Minibinder design against a Bacillus coahuilensis competence protein

The target is a competence protein from Bacillus coahuilensis, or possibly one domain of it. The binder is a helical miniprotein of 63 residues.

Target sequence: MKVMDELNKHTYAIGPAYHEDFTSMIYTNAGYYFSKHKPVELLDRFCHKFGNSYLGSITSVRKQLGYNKKTPIIISPEERLYCFPTISPDKYDCLWLFPKYILQQESDKSLVMFKNGHSLPLNCSYKTYKDQIQKSSHCLLMFTQRKSFQITIKNDEEEE

Starting binder: DNIFLLVLALFMSNLSDLESALKAAEKELKEMEENGKSSKKFVEKIKHLIKFLKKQIKVMKKQ

The site spans strand residues of the target, including M25, Y27, Y32, F34, L111 and G117 to P121, and loops that include A17 to E20, Y92, D93, L122 and N123. All structures and effects here are computed rather than measured, with each effect resting on a structure prediction model's score for the interface.

Each round mutates the best binder so far, the incumbent, and is compared with it. The starting binder cannot be placed reliably on the target.

Round 1. E44->F, in helix 3, is predicted to bind better and becomes the incumbent. The binder now settles into a defined pose, with F44 against target Y92. An aromatic ring probably offers that tyrosine a nonpolar surface that glutamate cannot.

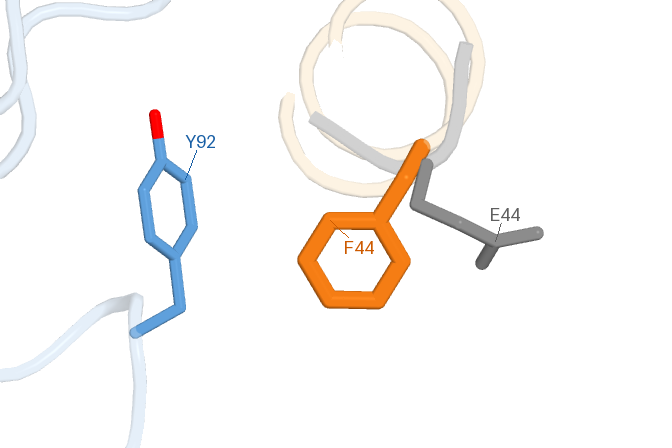
E44->F beside target Y92, with the old side chain gray, the new one orange and target residues blue. Only one of the repeated predictions is pictured each time, with dashes for its possible hydrogen bonds; some don't hold up in repeat predictions, and the text doesn't count them.

Round 2. F4->W and F11->L in helix 1, with L49->E and F52->Y in helix 3, score far below the incumbent. No dependable pose remains. Previously, F4 made no lasting contact, F11 grazed target Y27 and S119, L49 lay on target Y18, and F52 covered target P121 and N123. A charge against Y18 is a plausible cause, but the four mutations cannot be separated.

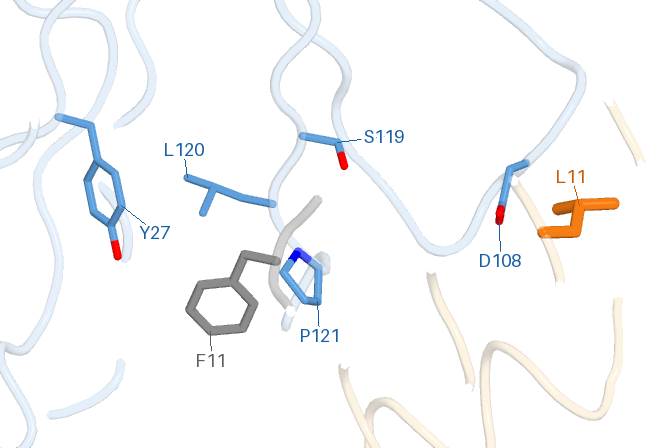
F11->L overlaid on the earlier pose, near target Y27, S119, L120 and P121.

Round 3. With L8->A in helix 1 and K55->R, Q56->H and V59->A in helix 3, the modelled interaction gets stronger, and all four are kept. Unlike the lysine, R55 reaches the target, lying against P121 and N123 and hydrogen bonding to the L122 backbone. H56 stays on target P121, A59 nestles against target S110 and L111, and A8 gives up target Y32. The pose shifts, bringing binder H48 onto target Y18 and binder K51 into a salt bridge with target D93. The gain belongs to the set as a whole.

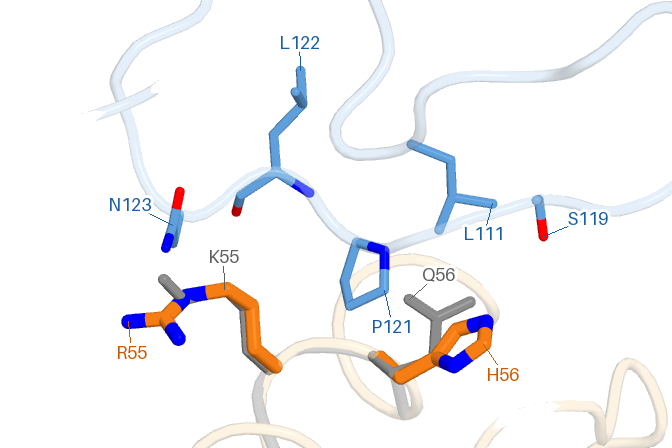
Q56->H and K55->R near target S119, P121, L122 and N123, with the old binder overlaid on the new pose.

Round 4. F52->I is inferior by the score. Phenylalanine spans target Y18 and P121, whereas isoleucine reaches only P121, and the salt bridge from binder K51 also disappears. The shorter, branched side chain seems unable to bridge the two rings.

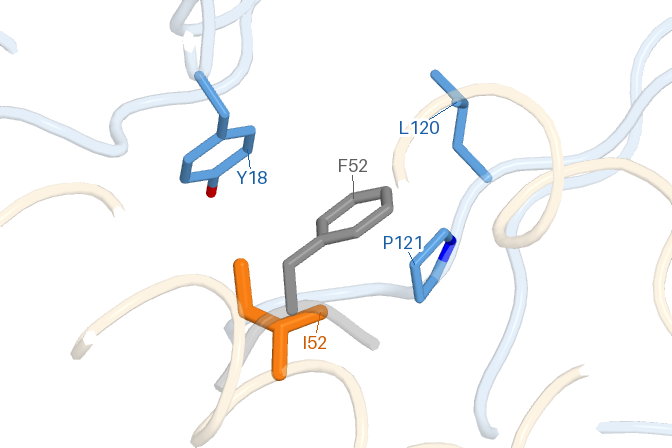
F52->I among target Y18, L120 and P121.

Round 5. L10->M in helix 1, paired with K51->R, is expected to reduce affinity. R51 preserves the salt bridge to target D93, but M10 loses leucine's contacts with target Y18 and M25. The pose moves, and binder F4 and V7 leave target M1 and F34. A loosened helix 1 may explain the decline, though either mutation could be responsible.

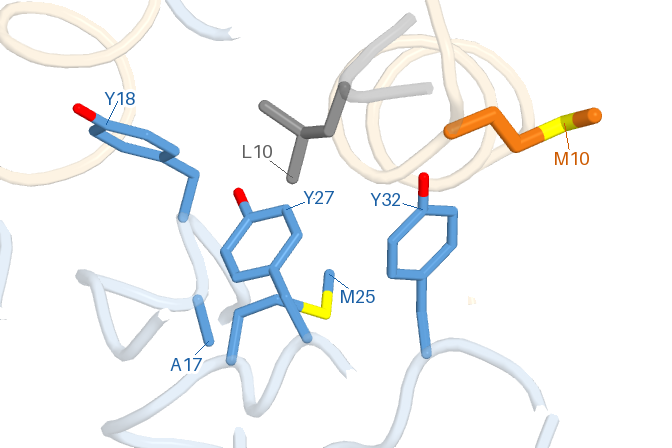
L10->M near target Y18, M25, Y27 and Y32.

Round 6. The modelled interaction gets weaker with R55->N. Asparagine makes none of arginine's contacts with target P121, L122 and N123, and binder K51 again parts from target D93. Position 55 appears to need length as well as hydrogen-bonding groups.

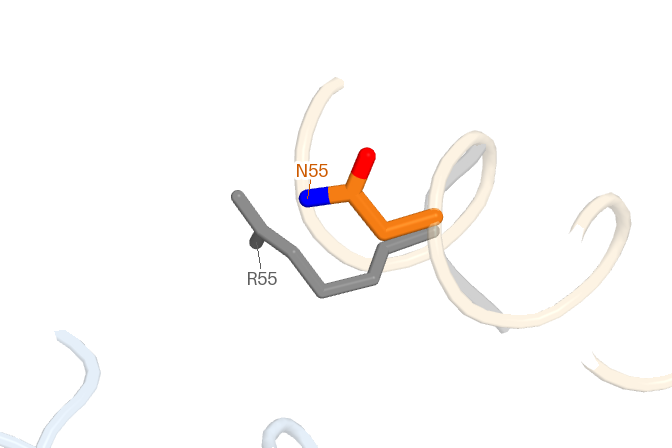
R55->N, with the old binder overlaid on the new pose and no target residue near enough to draw.

Round 7. F44->Y is predicted to bind worse. Both rings rest on target Y92, so the contacts leave the difference unexplained. The added hydroxyl may be costly to bury without a partner.

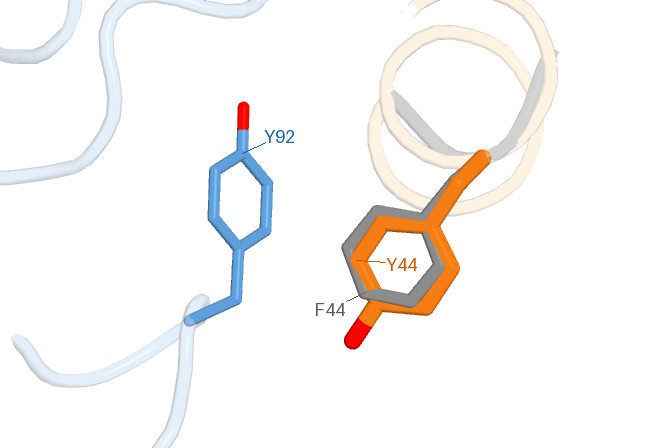
F44->Y beside target Y92.

Round 8. F11->W together with K51->F scores below the incumbent. F11 lay on target M25, Y27 and Y32, while the larger W11 meets target Y12, Y27, F114, H118 and L120 and hydrogen bonds to H118. However, F51 cannot form the salt bridge to target D93, and binder H48 and F52 both leave target Y18. Broader contact from helix 1 apparently fails to offset these losses in helix 3.

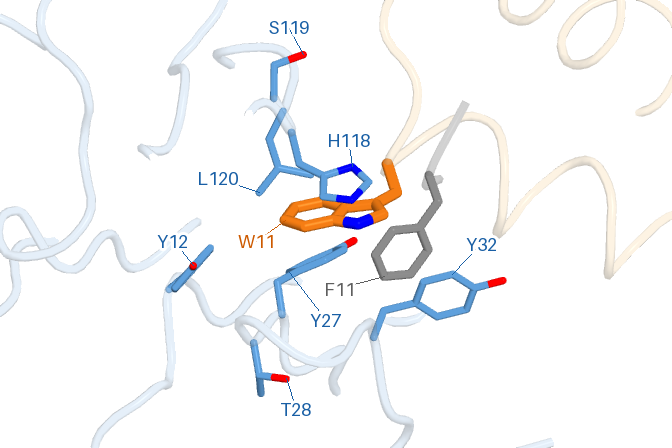
F11->W among target Y12, Y27, Y32, H118 and L120.

Round 9. The pair F11->L and F52->W is expected to reduce affinity. L11 has no persistent contact, and W52 keeps target P121 but loses Y18, as isoleucine did. The pose shifts, and binder R55 drops its hydrogen bond to target L122. Position 52 may depend on shape more than bulk, although it is not tested alone here.

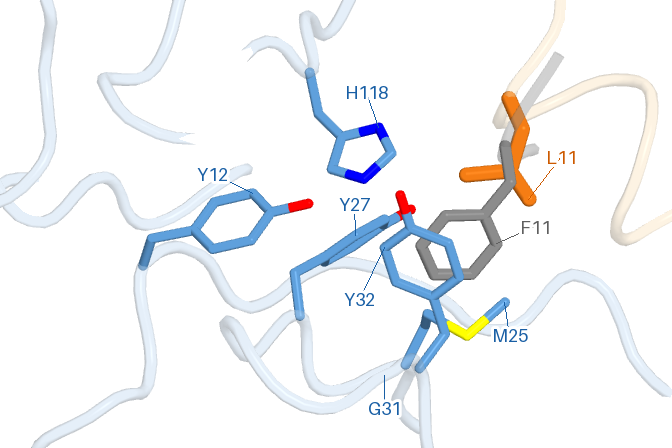
F11->L near target M25, Y27, Y32 and H118.

Round 10. Combining F11->Y with F44->M gives a design that is inferior by the score. Y11 retains only target Y32, and M44 merely brushes target Y92, perhaps for want of a flat ring. The binder also loses its links to target D93 through K51 and to the target L122 backbone through R55.

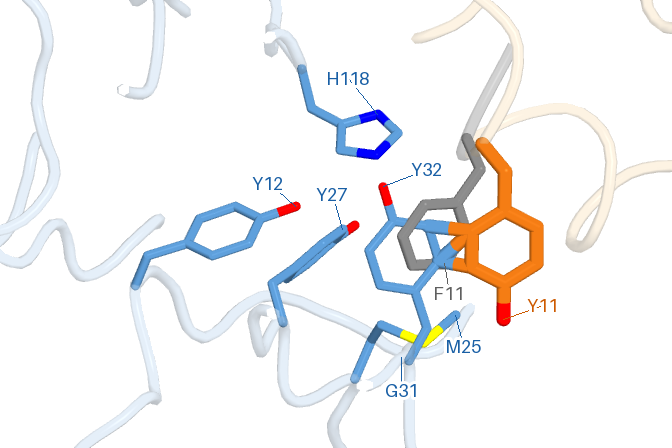
F11->Y near target M25, Y27, Y32 and H118.

Round 11. S13->N, in the loop after helix 1, and F42->Q, in helix 3, are together expected to enhance affinity, and both carry forward. Serine had no stable contact, but N13 lies against target H118 and hydrogen bonds to target G117 and S119, including their backbones. Q42 replaces phenylalanine's nonpolar contact with target H19 and E20 by a hydrogen bond to E20. Both amides plausibly suit their polar surroundings, although binder K45 lets go of target F22 and Y92.

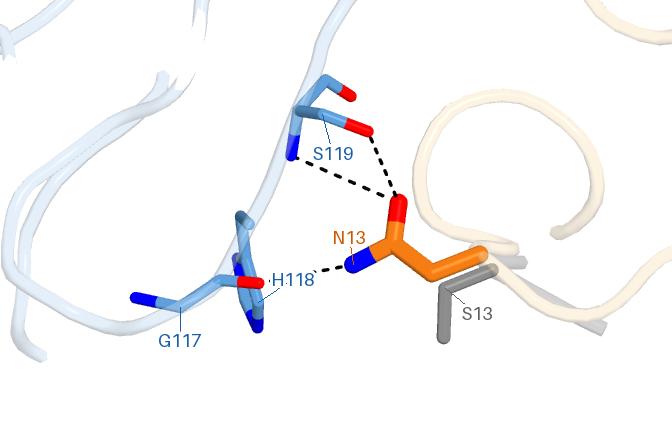
S13->N beside target G117, H118 and S119.

Round 12. L10->F scores about level with the incumbent, which stays. F10 trades leucine's contact with target Y18 for a glancing one with Y32. The pose shifts, and binder F11 leaves target Y27 and Y32. The flat result suggests these helix 1 contacts are not essential.

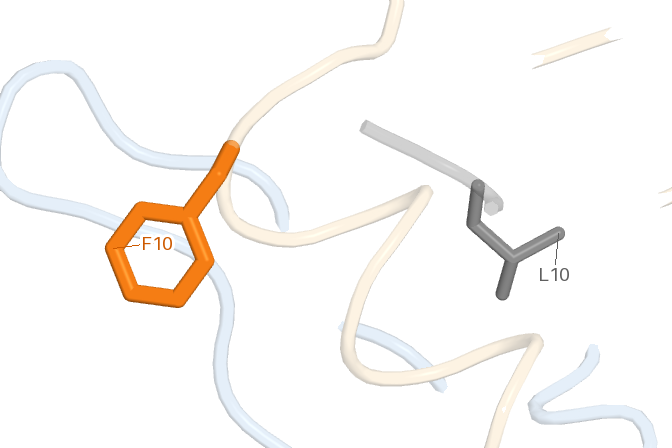
L10->F, with the old binder overlaid on the new pose and no target residue in drawing range.

Round 13. H48->F with L49->V is predicted to bind far worse, and the model no longer finds a reliable pose. H48 sat among target Y18, Y92 and D93, hydrogen bonding to D93, while L49 also leaned on Y18. Phenylalanine cannot make that bond and valine has less reach, so either could undermine this patch.

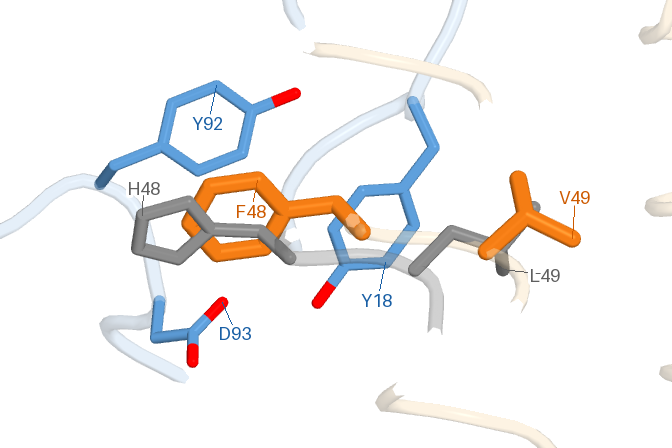
H48->F and L49->V near target Y18, Y92 and D93.

Round 14. Under I3->L, F44->M, H48->R and F52->W, the modelled interaction gets much weaker. The pose again becomes uncertain. I3 had touched target H19, and the other three together covered target Y18, Y92, D93, L120 and P121. Replacing three ring side chains at once probably disrupts that fit, but no single culprit emerges.

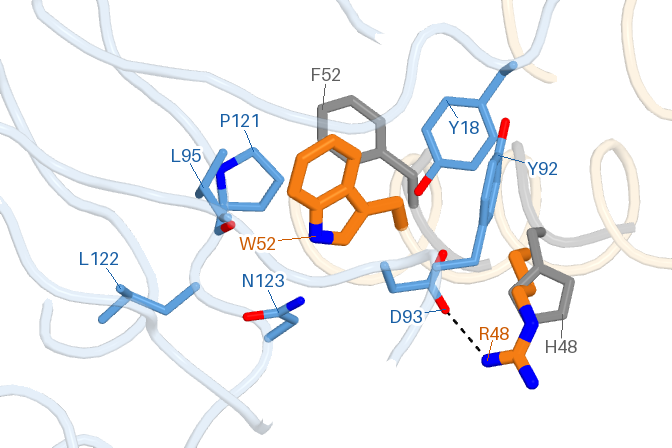
F52->W and H48->R near target Y18, Y92, D93 and P121.

Round 15. V7->I, L10->I, N13->Q and Q42->E leave predicted affinity essentially unchanged and are not adopted. I7 adds target H19 to its contact with F34, and I10 stays on target Y18. Q13 keeps its bonds to target S119 but loses G117, while E42 puts a negative charge beside target E20. Gains and losses may cancel, or these positions may simply be tolerant.

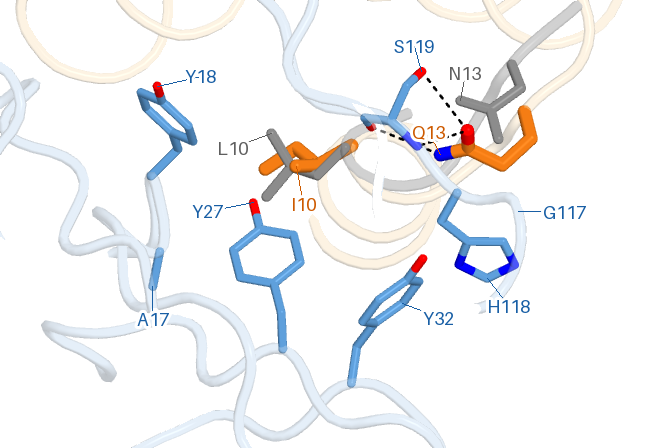
N13->Q and L10->I near target Y18, G117, H118 and S119.

Round 16. F11->N is superior by the score and becomes the incumbent. N11 only skims target Y32 and H118, giving up phenylalanine's packing on M25, Y27 and Y32. Binder L10 now contacts target Y27 and makes a backbone hydrogen bond with Y32, and binder I3 gains target F34. A small polar residue at position 11 may let its neighbors seat better.

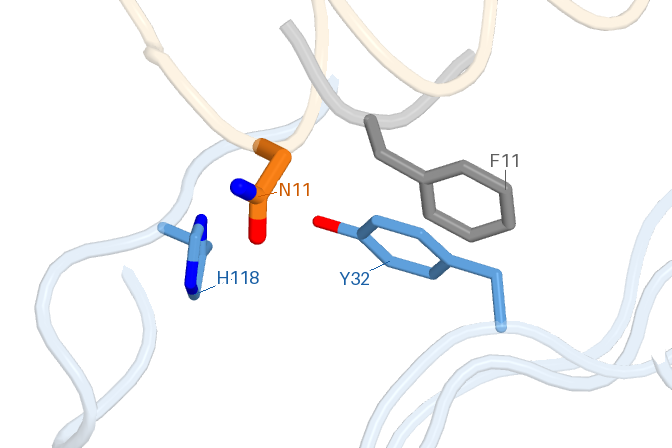
F11->N near target Y32 and H118, with the old binder overlaid on the new pose.

Round 17. F4->L, with L18->N in binder helix 2, scores below the incumbent. L4 contacts target Y18 and H19 in place of M1, while binder position 18 stays off the target in both forms. The contacts do not settle the cause, and asparagine's low helix propensity could contribute.

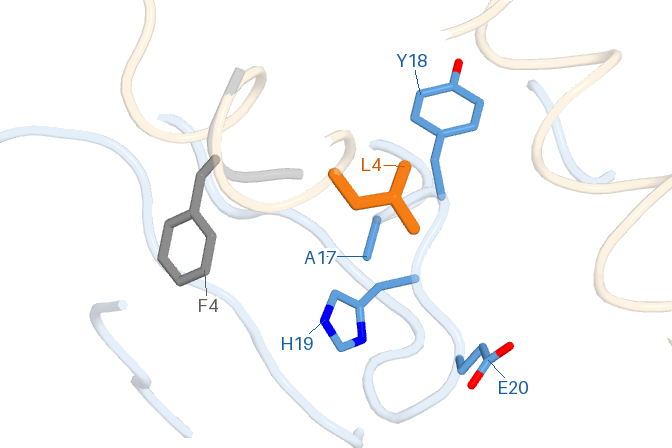
F4->L near target A17, Y18, H19 and E20, with the old binder overlaid on the new pose.

The best design is the one from round 16, which scores far above the start and has a confidently predicted interface. It carries L8->A, F11->N, S13->N, F42->Q, E44->F, K55->R, Q56->H and V59->A.

Final binder: DNIFLLVAALNMNNLSDLESALKAAEKELKEMEENGKSSKKQVFKIKHLIKFLKRHIKAMKKQ

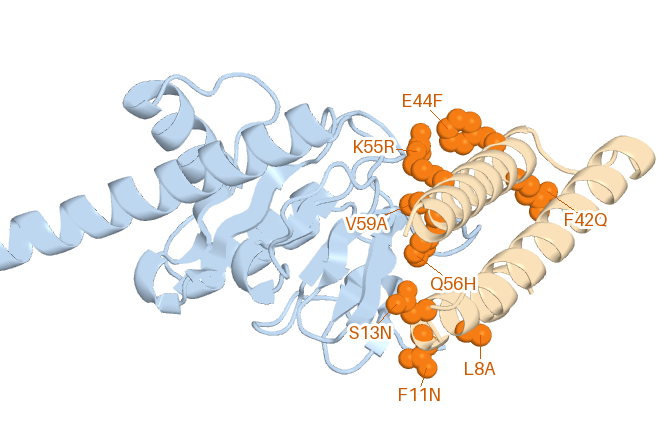
The final complex, with the target pale blue, the binder pale orange and side chains that differ from the start as orange spheres.

The predictions favor a helix 3 that runs from target Y92 across Y18 to P121. Single mutations support phenylalanine at binder position 44, against target Y92, phenylalanine at 52, across target Y18, L120 and P121, and a long arginine at 55, beside target P121 and N123. Combined mutations suggest keeping binder H48 and K51 as hydrogen-bond and charge partners for target D93, and binder L49 on target Y18. Binder H56 and the small A59 extend this face to target S119, S110 and L111.

Helix 1 appears more forgiving. The modelled interface uses nonpolar binder residues I3, F4, V7 and L10 against target M1, F34, M25, Y27 and Y32, with asparagine preferred to phenylalanine at binder position 11. At the polar margins, it favors amides, with binder N13 at target G117 and S119 and binder Q42 at target E20.

The predictions argue against glutamate or tyrosine at binder position 44, isoleucine at 52 and asparagine at 55. They also discourage altering binder H48 or L49, since every variant that does so, always alongside other mutations, loses a reliable pose.